Student: The target is Prophage PssSM-01, from Pseudomonas: MTEDQANYKRLLTLIEGAQWQAFTSEDGFALRALLLVGYIVTTVTGDGRTRLALTVKGTHYLNALRSEP

The starting minibinder is: SEEEYLKMSYKEKREYLKKGLKDIFGPPVYNNFDIAEDFSSMSPEERKEFIQEVKEAYELLVNFRKNKGLKPEDDLLKDIKELIKRLESD

Computed backbone of the complex, before any changes:
């Protein structure tokens, strides 16, 4: 697994667990890439807060990354 | 509330999400939204602006990687490049 793939795995895992408060400003670039390719989306919860969520496509990608030794 | 958000126009939703993303990321980097769900509702001018935003995001991502001594493009950046080509070809 490349460093890029490991970084995407880390970010997708944090999004899955709703831990986006751990993101740094540098993570914004990779997160933007994940949004543009359709692996994550922005959503609005019932309380009106904006959140990140994995798409079906993003979940499949994360599962593939987790399967690599 | 989610109910108020769902009633918003495309432009209102985009601005609402931009504000929320700024809160999550701290200093704003760029605006993003799910292209597959929102692209069909864009006017021709909105489409042009979005394509320009994606191109600018692509260039910033390439430059960020170059500054870290990485390959200019990884798999996701290649996919973004193909997205730009698709958007421009109508």

Where do they meet?

Tutor: Binder helix 2 lies against the target's strands, around Thr42, Val44 and Leu52. Helices 4 and 5 cover the target's helical face from Phe29 to Val37, near its charged Asp4 and Glu26. All structures and binding changes here are computed, not measured in the lab.

Student: How does binding shift, if at all, with L17T?

Tutor: It is predicted to shift downward. Leu17 in helix 2 rests against target Thr42. The variant cannot be placed reliably, but a shorter, more polar threonine may cover that strand less well.

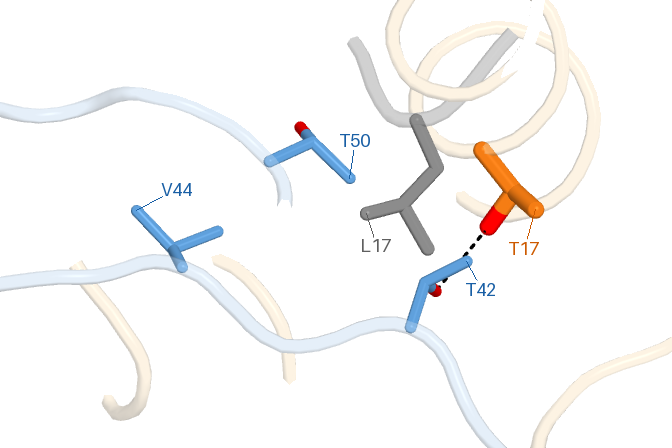
L17T is shown near target Thr42, Val44 and Thr50, with the old side chain gray, the new orange and target residues blue. Throughout, dashed lines are the polar contacts of just the one model drawn; the text follows the consensus of the predictions, so the two can differ.

Student: Does G20N strengthen, weaken or preserve binding?

Tutor: Weakens, by this prediction. Gly20 in helix 2 just grazes target Thr50, so there may be little room for a side chain, though the new pose is uncertain.

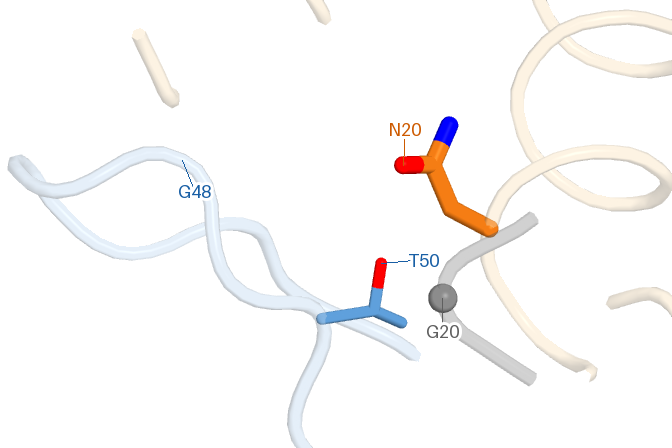
G20N is shown near target Gly48 and Thr50.

Student: If the parent acquires F33W and D74Y, which way does binding move?

Tutor: Downward is the prediction, with no dependable pose. In the binder's loops, Phe33 brushes target Leu35, and Asp74 hydrogen-bonds to target Tyr8 despite the like charge of target Asp4 nearby. Either bulkier replacement could be responsible.

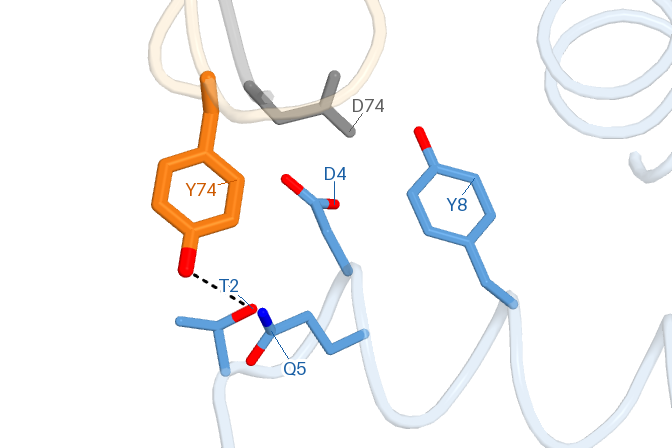
D74Y is shown near target Asp4, Gln5 and Tyr8.

Student: Does D75H favour binding or disfavour it?

Tutor: Neither, the prediction suggests. Asp75 in helix 5 hardly reaches target Gln5. Histidine meets target Tyr8 and hydrogen-bonds to target Tyr61, but these contacts bring no clear benefit, and the parent stays.

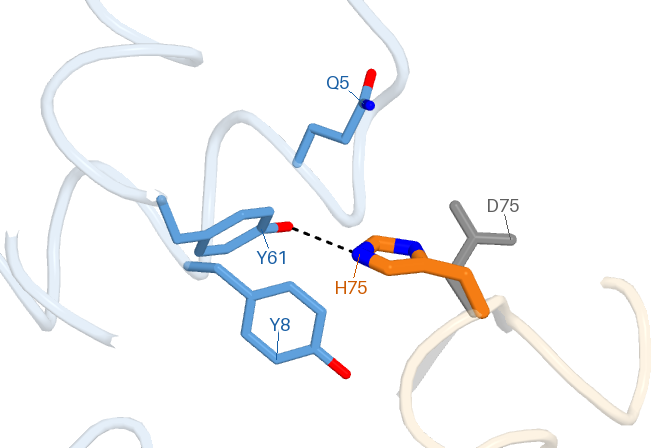
D75H is shown with target Gln5, Tyr8 and Tyr61.

Student: How does binding shift with Y16V?

Tutor: Downward, as modelled. Tyr16 in helix 2 leans on target Val44 and hydrogen-bonds to the backbone of target Gly48. The variant's placement is unresolved, but valine lacks both the reach and the hydroxyl, which probably matters.

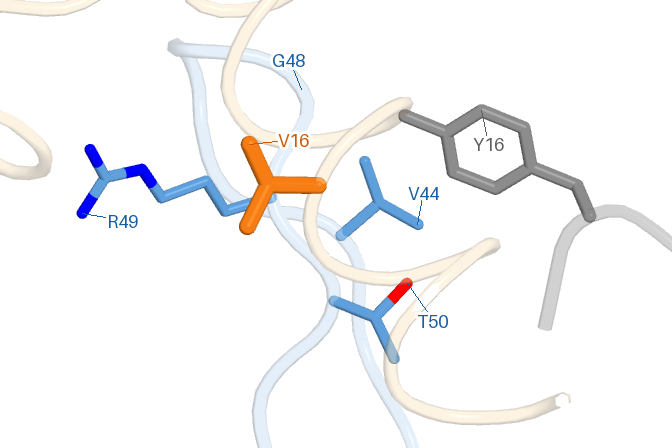
Y16V is laid onto the parent's pose, near target Val44 and Gly48.

Student: What is your estimate for V29I with L61F?

Tutor: Predicted binding is roughly preserved, and neither is kept. Binder Val29, in a loop, touches target Phe29, while Leu61 in helix 4 meets target Phe29 and Ala33. Both replacements stay hydrophobic, but their contacts are uncertain.

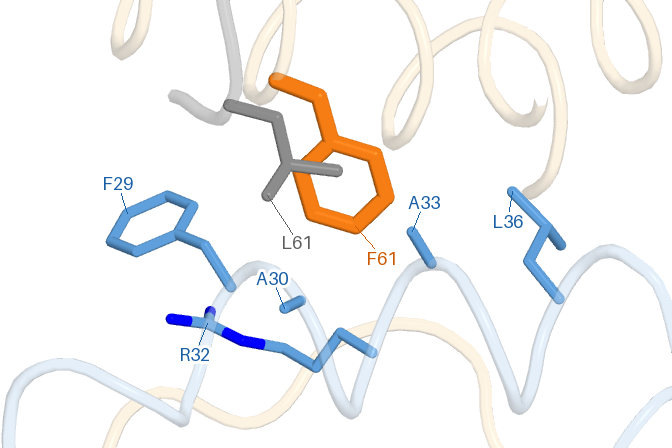
L61F is shown near target Phe29, Ala30 and Ala33.

Student: Which way would I24L move binding?

Tutor: Upward, by prediction, making this the parent. Ile24 in helix 2 contacts target Trp20 and Thr50; leucine keeps Trp20 and trades Thr50 for Arg51. Binder Phe25 also reaches that tryptophan now. Branching farther from the backbone may let the helix settle better.

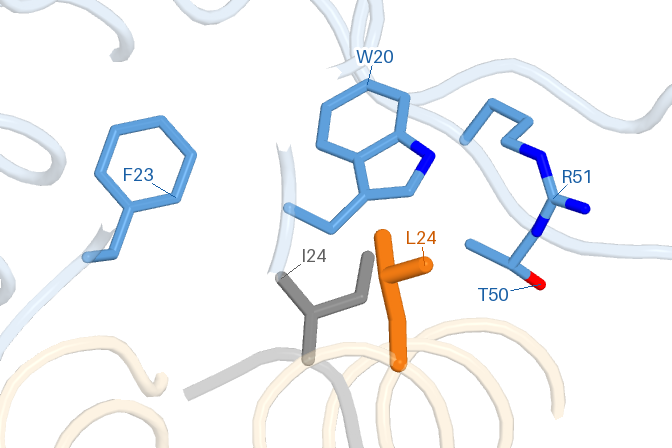
I24L is shown with target Trp20, Thr50 and Arg51.

Student: Do V29Y and L76P together favour binding?

Tutor: They are predicted to disfavour it, leaving the pose unclear. In this parent, binder Val29 touches target Phe23 and Thr24, and Leu76 nestles among target Tyr8, Ala33, Leu34, Val37 and Tyr39. Proline could underfill that pocket and distort helix 5, though V29Y may contribute.

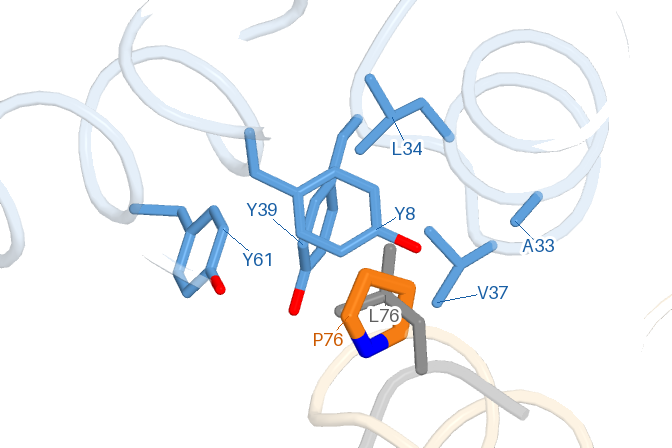
L76P is shown among target Tyr8, Leu34, Val37 and Tyr39.

Student: How does binding shift with L76M alone?

Tutor: Sharply downward, in the prediction. No trustworthy pose shows why, but methionine is also hydrophobic, so the pocket seems to need leucine's branched shape.

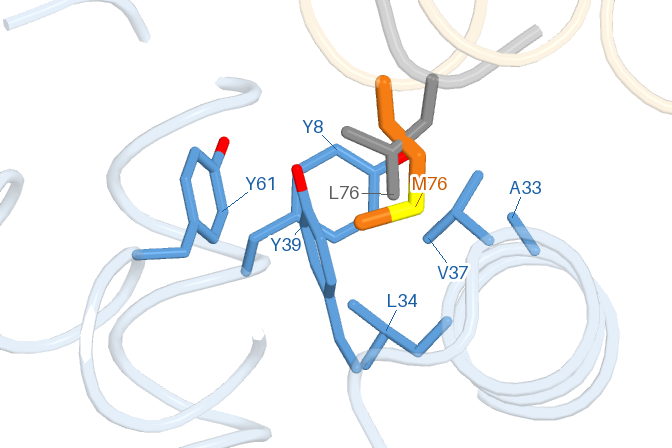
L76M is shown among target Tyr8, Leu34, Val37 and Tyr39.

Student: Do F33Y and I80M strengthen, weaken or preserve binding?

Tutor: They roughly preserve it, as computed, so the parent stays. Binder Phe33 now contacts target Leu31, Arg32, Leu35 and Leu52, whereas tyrosine finds no lasting partner. In helix 5, Met80 keeps isoleucine's contacts with target Ala33 and Val37 but loses Leu36. The pose shifts, and new contacts elsewhere may compensate.

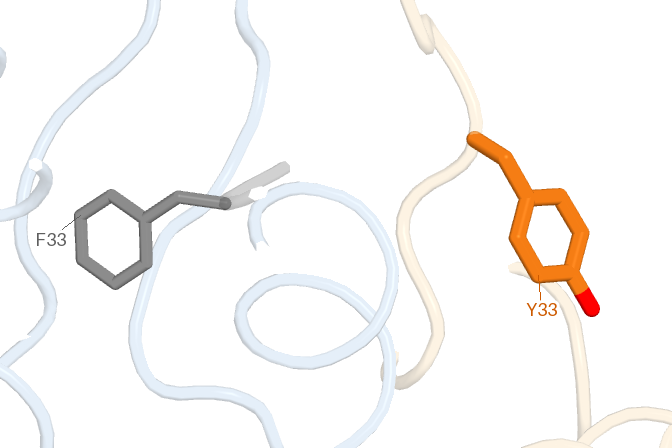
F33Y is shown with the old binder laid onto the new pose and no target residue close enough to draw.

Student: Suppose the parent acquires P27F and L61Y. Where does binding go?

Tutor: Strongly upward, by prediction, and both are carried forward. In the binder's loop, Pro27 has no stable partner, while phenylalanine lies across target Phe23, Thr24 and Ser25. Binder Tyr61 keeps leucine's contacts with target Phe29 and Ala33, adds Ala30 and hydrogen-bonds to target Tyr8. Extra buried surface and the new bond could both help; this step cannot separate them.

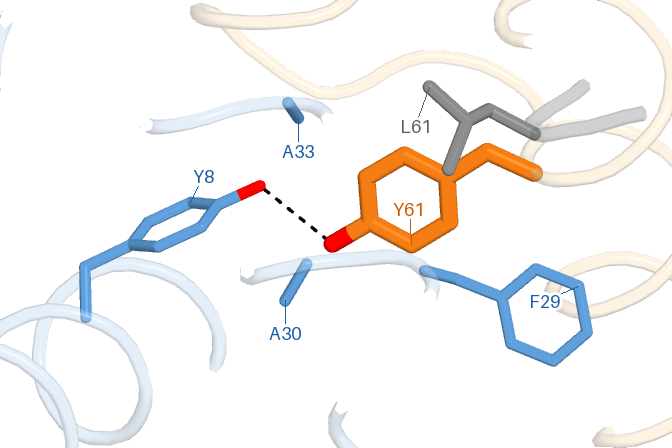
L61Y is shown with target Tyr8, Phe29, Ala30 and Ala33.

Student: Does N31F with Y61L favour binding or disfavour it?

Tutor: It heavily disfavours it, as modelled. Binder Phe31 reaches target Arg32 and Leu35 from a previously idle loop position, but Leu61 gives up target Ala30 and the bond to Tyr8. That fits an important role for the binder's tyrosine, although N31F could also do harm.

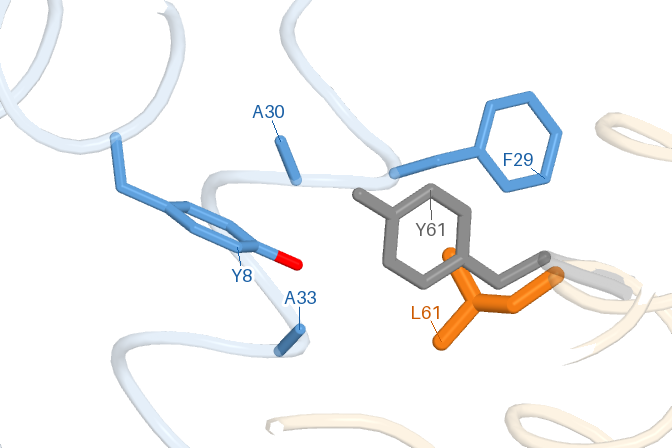
Y61L is shown with target Tyr8, Phe29, Ala30 and Ala33.

Student: Does binding shift with F64W?

Tutor: No real shift is predicted, so Phe64 stays. From helix 4 it touches target Glu26 and Phe29. Tryptophan retains only Phe29, and its larger ring apparently adds nothing.

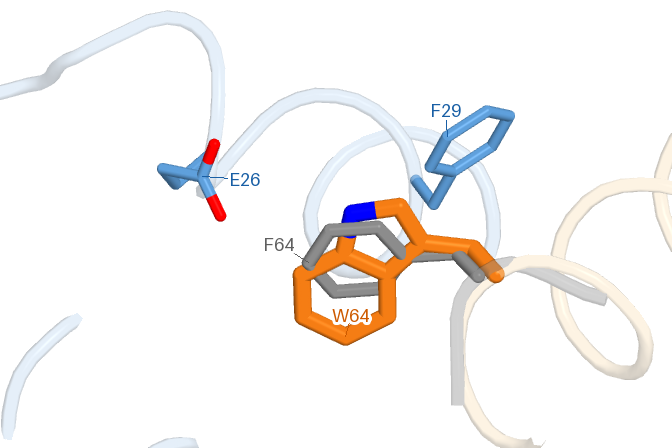
F64W is shown with target Glu26 and Phe29.

Student: What is your estimate for N31E with A57Q?

Tutor: Predicted binding weakens. Binder Glu31 only skims target Leu35. In helix 4, Gln57 keeps alanine's contact with target Arg32 and adds a hydrogen bond to it. The contacts do not explain the decline.

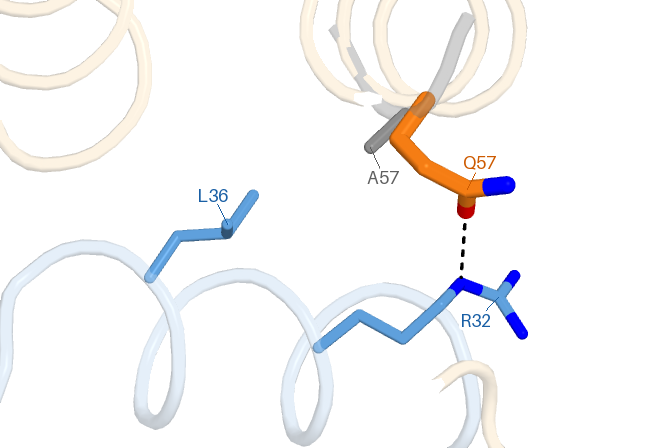
A57Q is shown near target Arg32 and Leu36.

Student: Which direction would binding take with F25L and D75E?

Tutor: Upward is the prediction, and both join the parent. Binder Phe25 contacts target Trp20, Phe23, Leu31 and Leu52; leucine keeps just Phe23. Where binder Asp75 only grazes target Gln5, glutamate hydrogen-bonds to target Gln5 and Tyr61, plausibly thanks to its extra carbon. Binder Glu2 also gains a backbone hydrogen bond with target Gly46. Neither mutation can take sole credit.

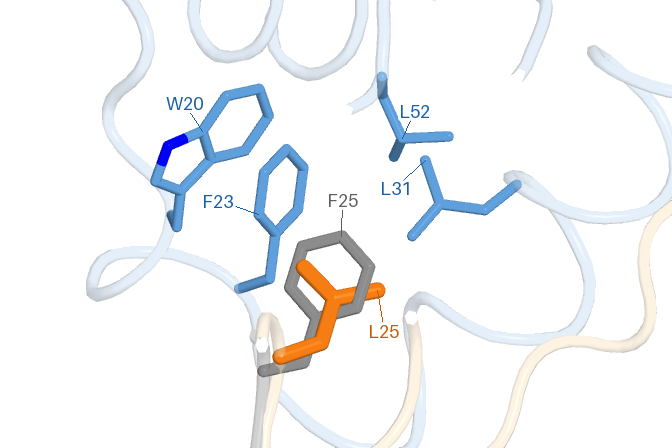
F25L is shown with target Trp20, Phe23, Leu31 and Leu52.

Student: Do N32W and E75T favour binding?

Tutor: They strongly disfavour it, as computed. Binder loop position 32 has no consistent partner before or after. Thr75, probably too short, loses both of glutamate's hydrogen bonds, and the backbone bond to target Gly46 goes too. Tryptophan may carry its own cost.

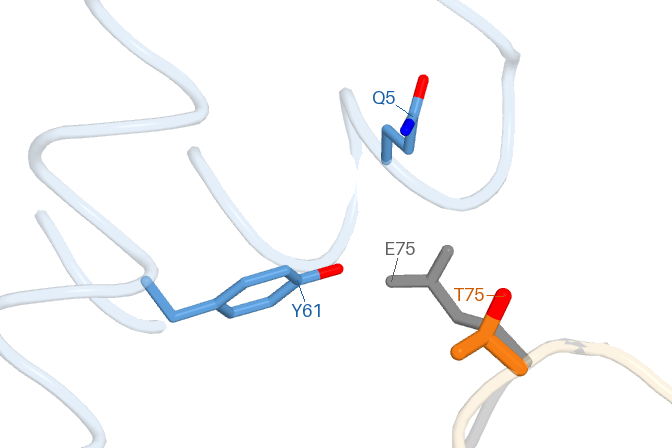
E75T is shown with target Gln5 and Tyr61.

Student: How does binding shift with N32Y and K68N?

Tutor: Steeply downward, in the prediction. Binder Tyr32 gains contact with target Arg32, but replacing Lys68 in helix 4 removes a salt bridge to target Glu26. The bond to target Gly46 also disappears. Losing the charge pair is a plausible cause, though it is not isolated.

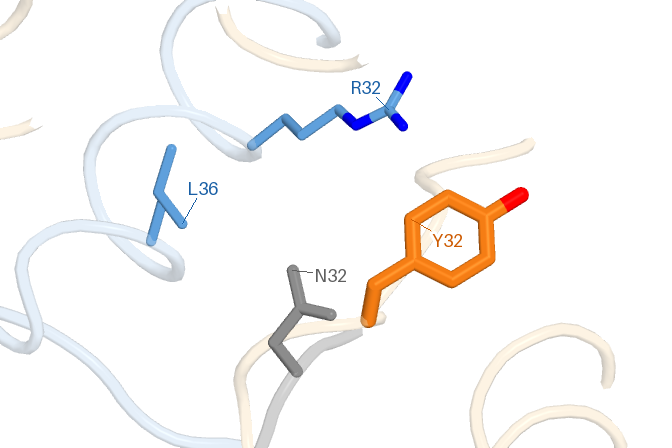
N32Y is shown near target Arg32 and Leu36.

Student: Do L24A and E75D strengthen, weaken or preserve binding?

Tutor: They weaken it, by this prediction. Binder Leu24 sits against target Trp20 and Arg51, whereas alanine scarcely reaches Trp20 and Thr50. Binder Asp75 loses the bonds to target Gln5 and Tyr61. Either shortening could explain it.

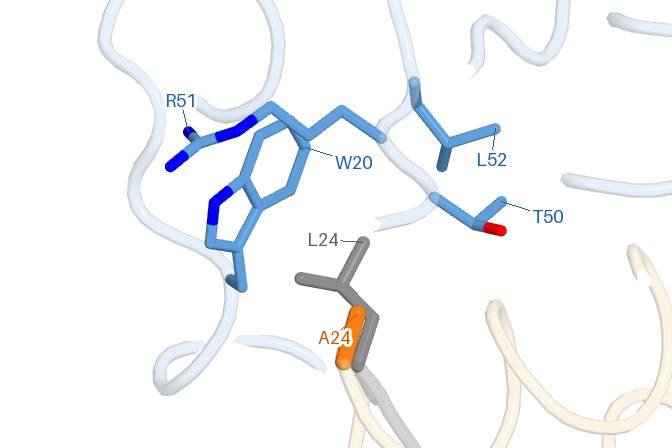
L24A is shown with target Trp20, Thr50 and Arg51.

Student: Which design comes out best overall?

Tutor: The one carrying I24L, F25L, P27F, L61Y and D75E, predicted to bind far better than the start: SEEEYLKMSYKEKREYLKKGLKDLLGFPVYNNFDIAEDFSSMSPEERKEFIQEVKEAYELYVNFRKNKGLKPEDELLKDIKELIKRLESD

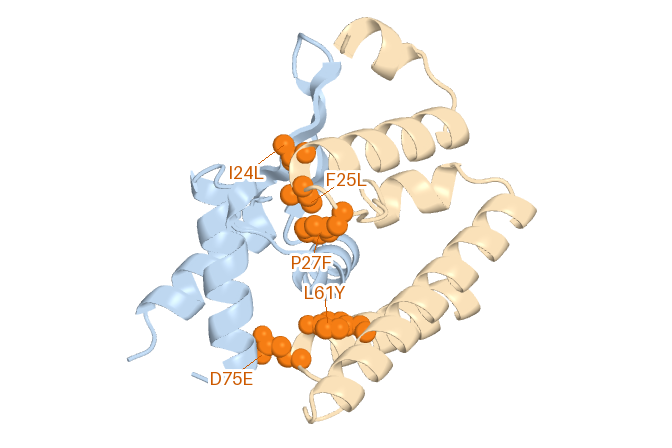
The final complex shows the target in pale blue, the binder in pale orange and side chains differing from the start as orange spheres.

Student: What does this target want from a binder?

Tutor: The predictions favour closely fitted hydrophobic side chains: binder Tyr16 and Leu17 on the strands, tiny Gly20 beside them, Leu24 against target Trp20, and especially Leu76 in the pocket around target Leu34.

On the evidence of paired mutations, they also favour binder Phe27 and Leu25 against target Phe23, and polar groups with enough reach: binder Tyr61 to target Tyr8, binder Glu75 to target Gln5 and Tyr61, and binder Lys68 to target Glu26.

They argue against shortening those polar side chains, shrinking binder positions 16 or 17, crowding position 20, or putting methionine or proline at 76. Extra bulk or an added contact does not by itself improve predicted binding.